The target is a DinB-like domain-containing protein from Planctomycetota bacterium: MNDSSAPLQLSSAEHLSRSLAAITALCEQVPEDQGSVRPETDSWSLNEILGHLLDEEREDFRARIQLLLEDPCEEWPAIDPETWVEERQYRHRSTRELLRLFQDERQRSIGWLRSLDDPDWYREKEHPSGSFSLRAGDLLLSWVAHDLAHIKQLARWHLSQNAEGFDPFRDDYAF

The starting antibody Fv, numbered sequentially along VH and along VL, is: VH: QVQLVQSGAEVKKPGSSVKVSCKASGYNLMDSPIHWVRQAPGQGLEWIGYILALFGKAEYNQKFKDKATITADESTNTAYMELSSLRSEDTAVYYCARETDVSHYWGQGTLVTVSS VL: DIQMTQSPSTLSASVGDRVTITCSASSSVKYSHWYQQKPGKAPKLLIYTTSKLASGVPARFSGSGSGTEFTLTISSLQPDDFATYYCHQANNFPQTFGQGTKVEVK

Folding the sequences together gives this model.
Amino acid sequence: MNDSSAPLQLSSAEHLSRSLAAITALCEQVPEDQGSVRPETDSWSLNEILGHLLDEEREDFRARIQLLLEDPCEEWPAIDPETWVEERQYRHRSTRELLRLFQDERQRSIGWLRSLDDPDWYREKEHPSGSFSLRAGDLLLSWVAHDLAHIKQLARWHLSQNAEGFDPFRDDYAF
Amino acid sequence: QVQLVQSGAEVKKPGSSVKVSCKASGYNLMDSPIHWVRQAPGQGLEWIGYILALFGKAEYNQKFKDKATITADESTNTAYMELSSLRSEDTAVYYCARETDVSHYWGQGTLVTVSS
Amino acid sequence: DIQMTQSPSTLSASVGDRVTITCSASSSVKYSHWYQQKPGKAPKLLIYTTSKLASGVPARFSGSGSGTEFTLTISSLQPDDFATYYCHQANNFPQTFGQGTKVEVK
């Protein structure tokens, strides 16, 4: 249950901590040789989803909020997260390594959020595209939503793997 | 590699409808909006609207509010635009598009021809 | 709606020419973005936020302007640059494009 009277950074840290637990549960027991499987040619594998989450943690959400709160005159560096997934070659890396890296970055993020003293969540900055502006609070809540979107993606990845190896049984009764 | 691949050309009669698909690959369509833009033959570009796939929420240029319905299917990573009550003036190439900080990705376009 | 009006509608030029296209907005906009489109192809972003080059765009392209007046410049036209160019604003709802400028071989 969200406590609407709690500081935004504390309630969001709790959401991010729960999302970490869910992501961990969905990834930690996947065999290393399965983490590189793309359900379709144009889809991400489990490893690529983890790498994306890692990049967004370090170089999007945490970084952009930190700059906005601590040095609002500093421009946000342009980012290209989808290109990074290929460039950084996440597909064939160890699933356990990627999960540990994400867990470490998330713990740093939670610790940082909990350390904030009366941050100005209304401080705003123009997005690098020039099409809109974002407040620090918008980024924070978008960070929480981003986790949930990728938890759905991880669940779909698992569903795609569920059909394999269950012949003659079927898994589609409830759909 | 980020790509947007659209469904093929359609020939339709006035009064009918058409549904154009836009399949995203190389990224999750929940991570950013998908925009729809049209271009009538020999004419410029018109922005139709966009969808935030995570929330199932679409916003429309008022001109197209009663013409277009934009949806998304997260399970297939595909956005759709349905055009209703087609008229000859709706003949155009329809594009889906996504922007990043430093680039834009456009589908190849779908020609919809409305003729009797 | 904010109308974006480009000038000229058609421009004849030779390889090596300096080409200038202007875009006037019916009321003040924060930025103009610029696109290149070749026949049968989707538009390609050249310039965003008035003056910044999109990824992979050659340095011969530049943009400037503010308020209601914006300019795209090609410093030395190349064979690949014969195309139609569009300005675009996205800060005011709904997003709108200019009517286009066709740059063709003289």

All structures and effects on binding described here are computed predictions, not measurements.

## Mutant 1

With VH M30F and D31E, the Fv is expected to be a stronger binder and becomes the running best. VH Met30 packs against the target's Ala149, while the phenylalanine ring also covers His150. VH Asp31 hydrogen-bonds to the target's His52 and His150, and the longer glutamate reaches His146 too. These gains may outweigh the acidic Glu56 and Glu82 nearby, though neither change is tested alone.

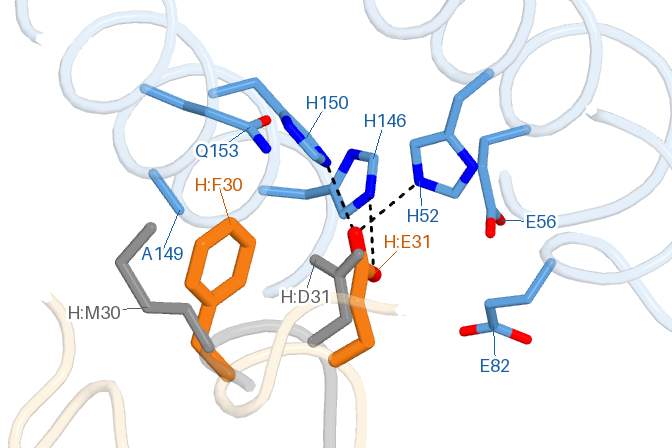
VH D31E and M30F near the target's His52, His146, Ala149 and His150, with old side chains gray, new ones orange and target residues blue. Throughout, dashed lines are the polar contacts of just the one model drawn; the text goes by what most predictions agree on, which may be fewer bonds.

## Mutant 2

VH E31I with D101L is expected to give a far weaker binder, and no reliable pose emerges. Aliphatic side chains cannot reproduce VH Glu31's hydrogen bonds to the histidines. Nor can they replace VH Asp101, which forms a salt bridge with the target's Arg64 and hydrogen-bonds to His127 and the Ile79 backbone. Either loss could be responsible.

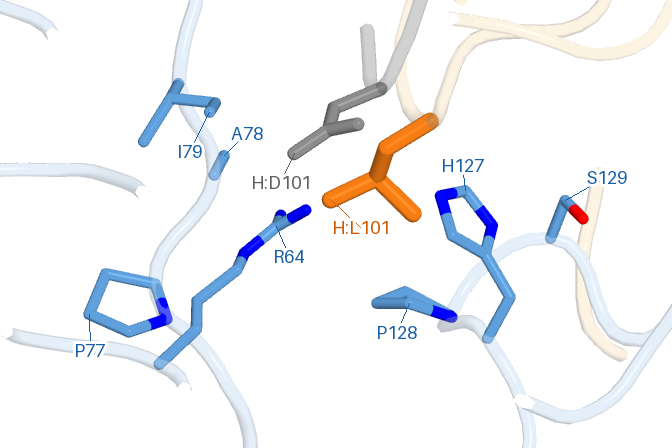
VH D101L beside the target's Arg64, Ile79 and His127.

## Mutant 3

Combining VH E31M and VL Y31H yields what is expected to be a weaker binder. VH Met31 merely rests against the target's His150, giving up the glutamate's hydrogen bonds. VL His31 preserves the tyrosine's contacts with the target's Glu126 and Gly130, so the VH change is the likelier cause.

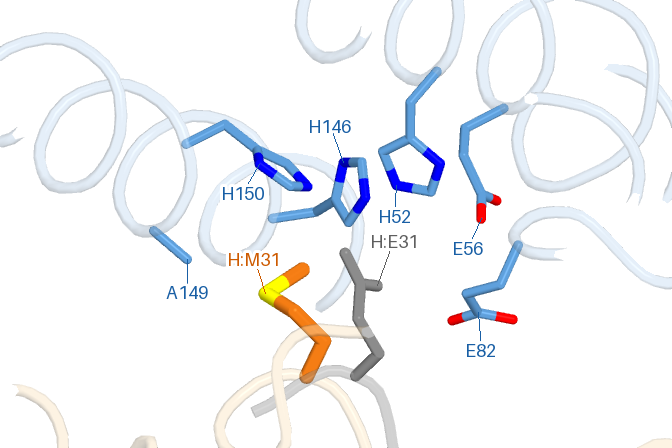
VH E31M among the target's His52, His146 and His150.

## Mutant 4

VH N28Q, VH E99D and VL Y48R leave predicted binding about the same, and the running best stands. VH Gln28 trades the asparagine's packing on the target's Trp44 and hydrogen bond to Gln153 for packing on Gln153. The shorter VH Asp99 loses a hydrogen bond to Ser131, while VL Arg48 gains one to the Pro128 backbone. These effects may be small or may cancel.

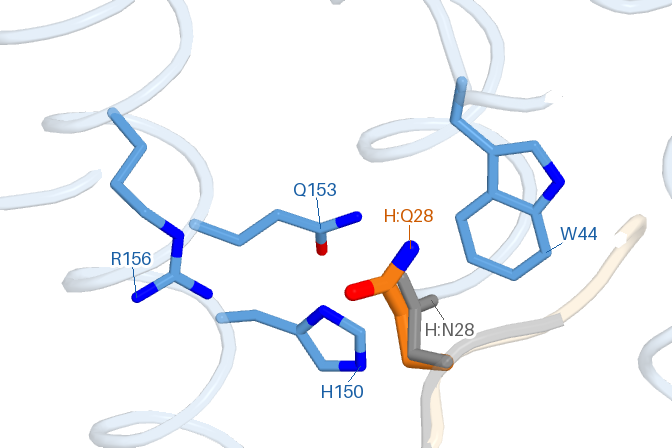
VH N28Q near the target's Trp44 and Gln153.

## Mutant 5

A far weaker binder is expected from VH L54Y, VL K30Y and VL A90T, which yield no dependable pose. VL Tyr30 cannot keep the lysine's salt bridge to the target's Glu126. Larger side chains might also crowd the sites where VH Leu54 meets Ala149 and VL Ala90 grazes Ser131, but the cause remains unresolved.

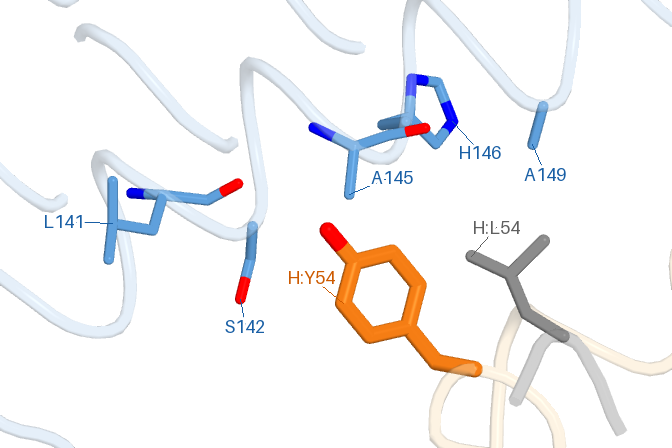
VH L54Y, laid onto the earlier design's pose, near the target's Ala145 and Ala149.

## Mutant 6

The mutant carrying VH F55W, VH E99V and VL N91M is expected to bind about as well as the running best and is not retained. VL Met91 exchanges the asparagine's hydrogen bond to the target's Gly130 backbone for packing on Glu126, Gly130, Ser131 and Phe132. VH Val99 loses the hydrogen bond to Ser131, and VH Trp55 only brushes Ala145. Broader contact brings no net benefit here.

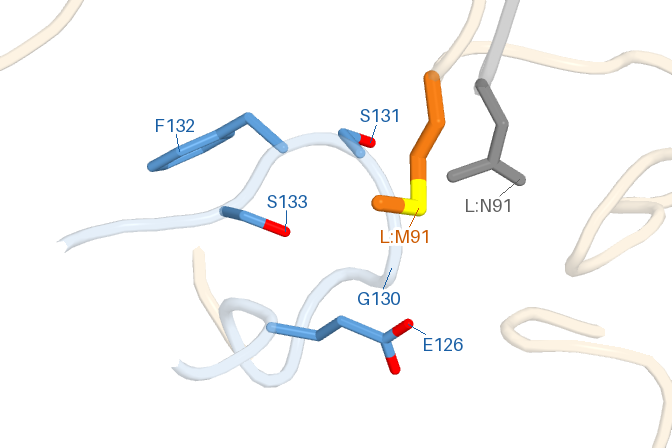
VL N91M beside the target's Glu126, Gly130, Ser131 and Phe132.

## Mutant 7

VH E99Y and D101Y are expected to make a much weaker binder, without a credible pose. Earlier mutants tolerate losing VH Glu99's hydrogen bond, which points to the missing VH Asp101 and its pairing with the target's Arg64. Crowding by either ring could also contribute.

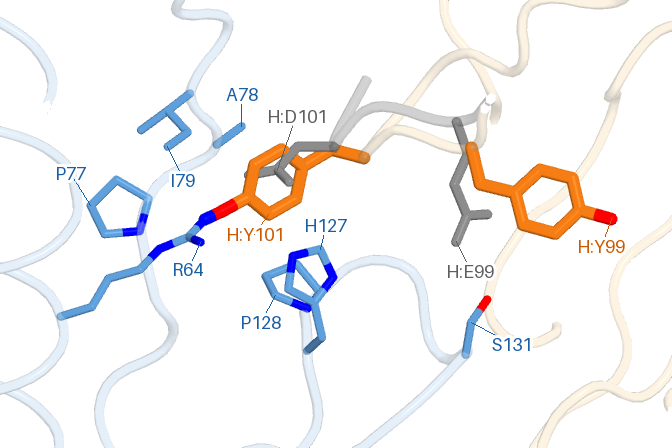
VH D101Y and E99Y near the target's Arg64, His127 and Ser131.

## Mutant 8

After VH R98T and V102M, the Fv is expected to be a weaker binder. VH Met102 packs on the target's Ala78, which the valine only skims. However, the short, neutral VH Thr98 forfeits the arginine's salt bridge to Glu82, and VH Glu99 loses its bond to Ser131. The new packing apparently cannot compensate.

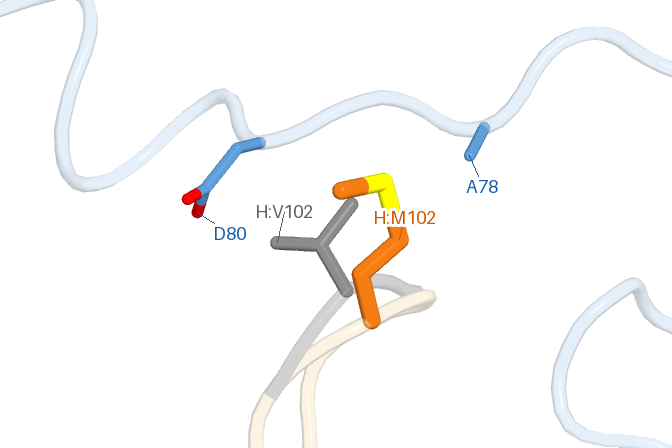
VH V102M beside the target's Ala78 and Asp80.

## Mutant 9

Pairing VH D101L with V102T gives what is expected to be a far weaker binder, again with no trustworthy pose. VH Val102 has only marginal contact with the target's Ala78 and Asp80 to lose. Every mutant lacking VH Asp101 fares this way, suggesting that its carboxylate anchors the interface, although it is never replaced alone.

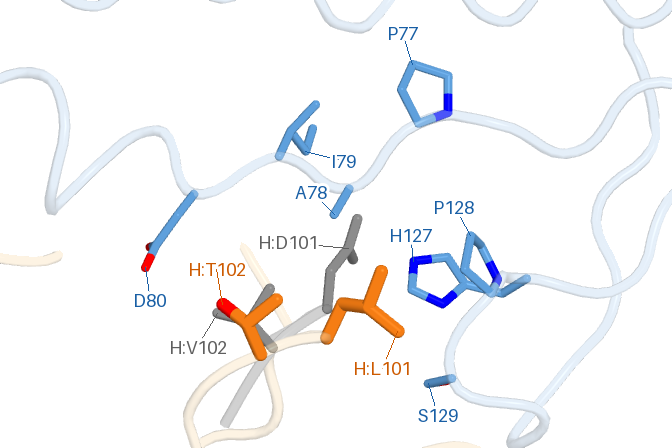
VH D101L and V102T near the target's Ala78, Ile79, Asp80 and His127.

## Mutant 10

VH F30V together with VL Y31R is expected to produce a much weaker binder. VH Val30 keeps contact with the target's Ala149 but not His150, and neighboring VH Asn28 leaves Trp44 and Gln153. VL Arg31 forms a salt bridge with Glu126 but abandons the tyrosine's packing on Gly130. Ring packing at one or both positions seems worth more than the added charge pair.

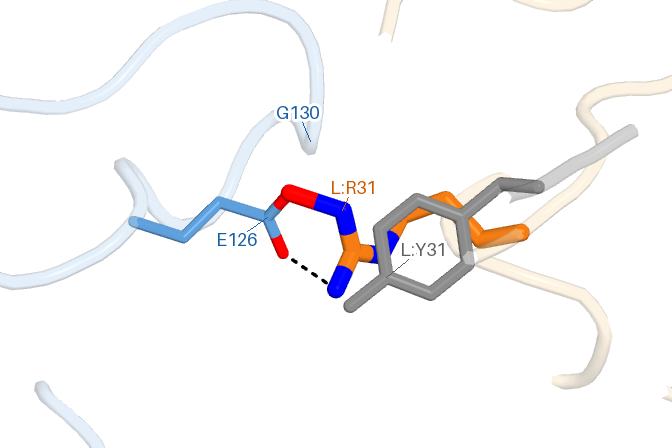
VL Y31R beside the target's Glu126 and Gly130.

## Mutant 11

VH N28P and VL N91F give a mutant expected to be a stronger binder, and it becomes the running best. VH Pro28 keeps the packing on the target's Trp44, drops the hydrogen bond to Gln153 and may stiffen its own loop. VL Phe91 replaces the hydrogen bond to the Gly130 backbone with packing on Glu126, Gly130, Ser131 and Phe132. Methionine reaches the same residues in mutant 6 without a net gain, so the benefit may come from the rigid ring, the proline or both.

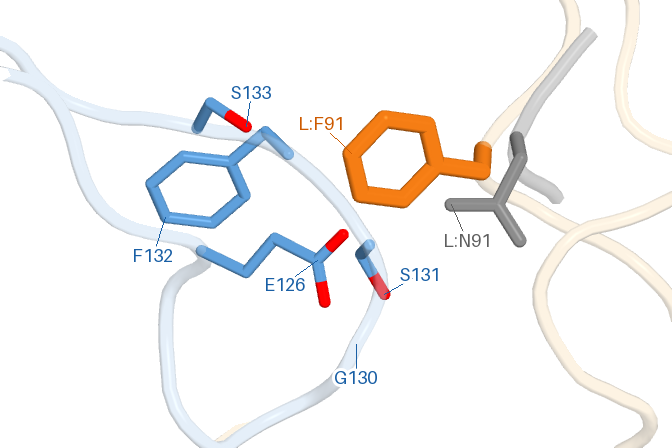
VL N91F against the target's Glu126, Gly130, Ser131 and Phe132.

## Mutant 12

Adding VH A53P, V102I and S103R is expected to make a stronger binder, and all are carried into the new running best. VH Ser103 has no stable target contact, whereas the long, cationic arginine forms a salt bridge with the target's Asp80. VH Ile102 packs on the same aspartate, which the valine scarcely reaches. VH position 53 lacks steady contact before and after, so engaging Asp80 is a plausible, though unproven, explanation.

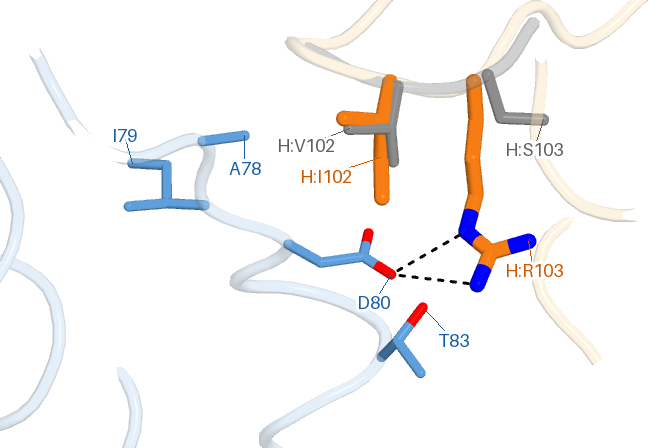
VH V102I and S103R near the target's Ala78 and Asp80.

## Mutant 13

With VH G26V and VL Y31W, a weaker binder is expected. VH Val26 adds packing on the target's Asp42 and Trp44 but loses the glycine's backbone hydrogen bond to Trp44, while VH Pro28 and Phe30 leave Gln153. VL Trp31 keeps the tyrosine's packing but not its hydrogen bond to Glu126. Extra bulk at either site may disturb the fit.

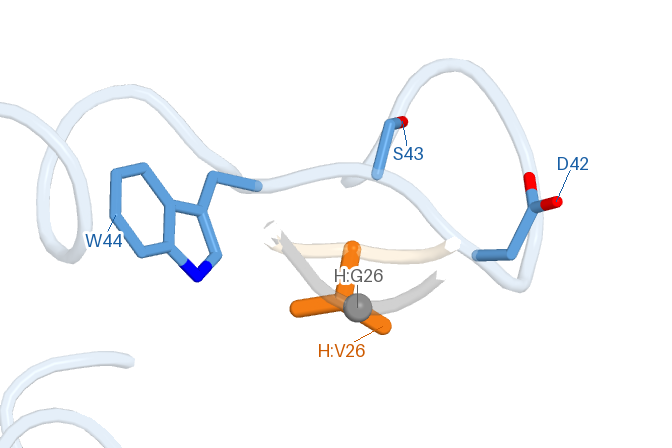
VH G26V beside the target's Asp42 and Trp44.

## Mutant 14

VH E99V and VL Y31F are expected to give an essentially equivalent binder, so the running best stays. Hydrogen bonds to the target's Ser131 and Glu126 disappear, while VL Phe31 still packs on Glu126 and Gly130. Both bonds appear dispensable, though a new one from VL His33 to the Gly130 backbone may compensate.

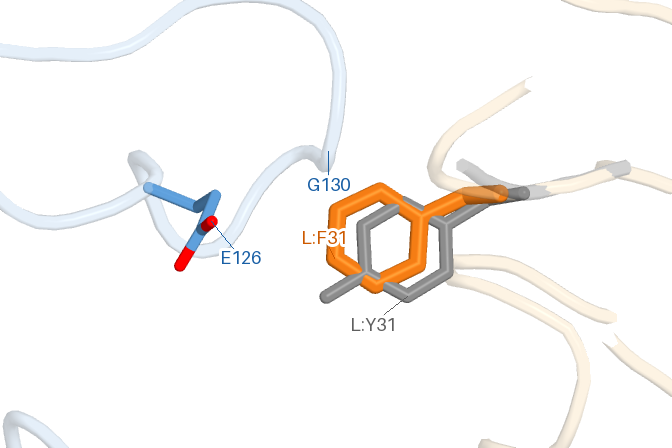
VL Y31F beside the target's Glu126 and Gly130.

## Mutant 15

Predicted binding barely moves with VH R103N and VL F91W, and neither is kept. VH Asn103 gives up the salt bridge to the target's Asp80, although VH Tyr105 now hydrogen-bonds there. VL Trp91 extends the phenylalanine's packing to Ser133. Either the gains offset the loss or the salt bridge contributes little.

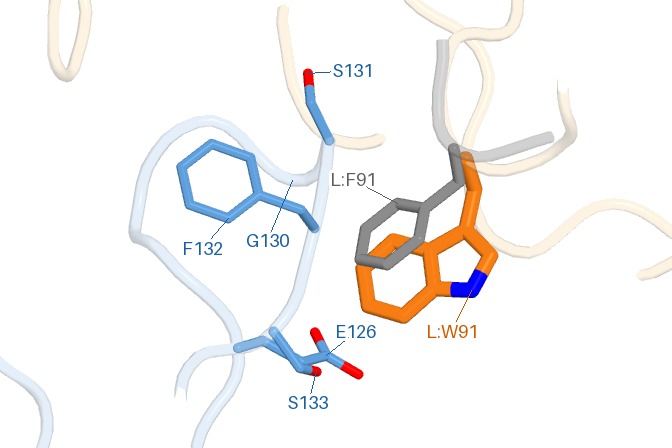
VL F91W against the target's Glu126 and Gly130 to Ser133.

## What the predictions favor

The overall best is mutant 12, carrying VH N28P, M30F, D31E, A53P, V102I and S103R with VL N91F. Its interface is confidently modelled, and it is expected to be a far stronger binder than the starting Fv.

Its sequence is: VH: QVQLVQSGAEVKKPGSSVKVSCKASGYPLFESPIHWVRQAPGQGLEWIGYILPLFGKAEYNQKFKDKATITADESTNTAYMELSSLRSEDTAVYYCARETDIRHYWGQGTLVTVSS VL: DIQMTQSPSTLSASVGDRVTITCSASSSVKYSHWYQQKPGKAPKLLIYTTSKLASGVPARFSGSGSGTEFTLTISSLQPDDFATYYCHQAFNFPQTFGQGTKVEVK

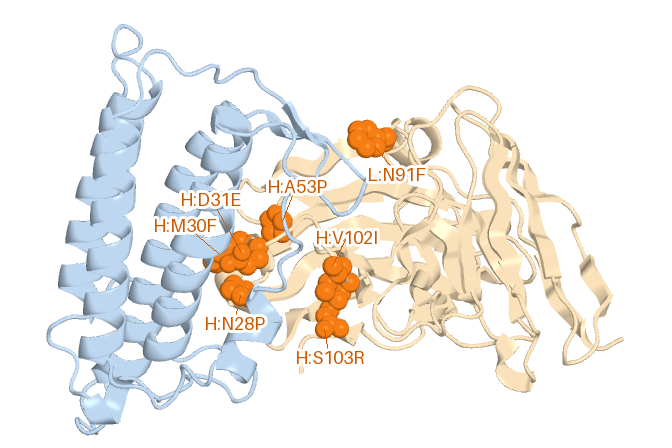
The final complex, with the target pale blue, the binder pale orange and side chains that differ from the start shown as orange spheres.

The predictions favor acidic side chains at the main polar sites: VH Asp101 against the target's Arg64 and His127, and VH Glu31 among His52, His146 and His150. They support retaining VH Arg98 opposite Glu82 and, less certainly, VL Lys30 opposite Glu126. Aromatic rings suit VH 30, over the target's Ala149 and His150, and VL 31 and 91, around Glu126 and Gly130, with tyrosine or phenylalanine preferred at VL 31. Proline at VH 28 fits against Trp44, and isoleucine and arginine at VH 102 and 103 engage Asp80, though the arginine appears replaceable.

Since changes always come in combination, individual roles remain inferences. The predictions argue most strongly against hydrophobic replacement of VH Asp101 or Glu31, and they counsel caution over shrinking VH Phe30, enlarging VH Gly26 or Leu54, or trading the VL Tyr31 ring for a charge.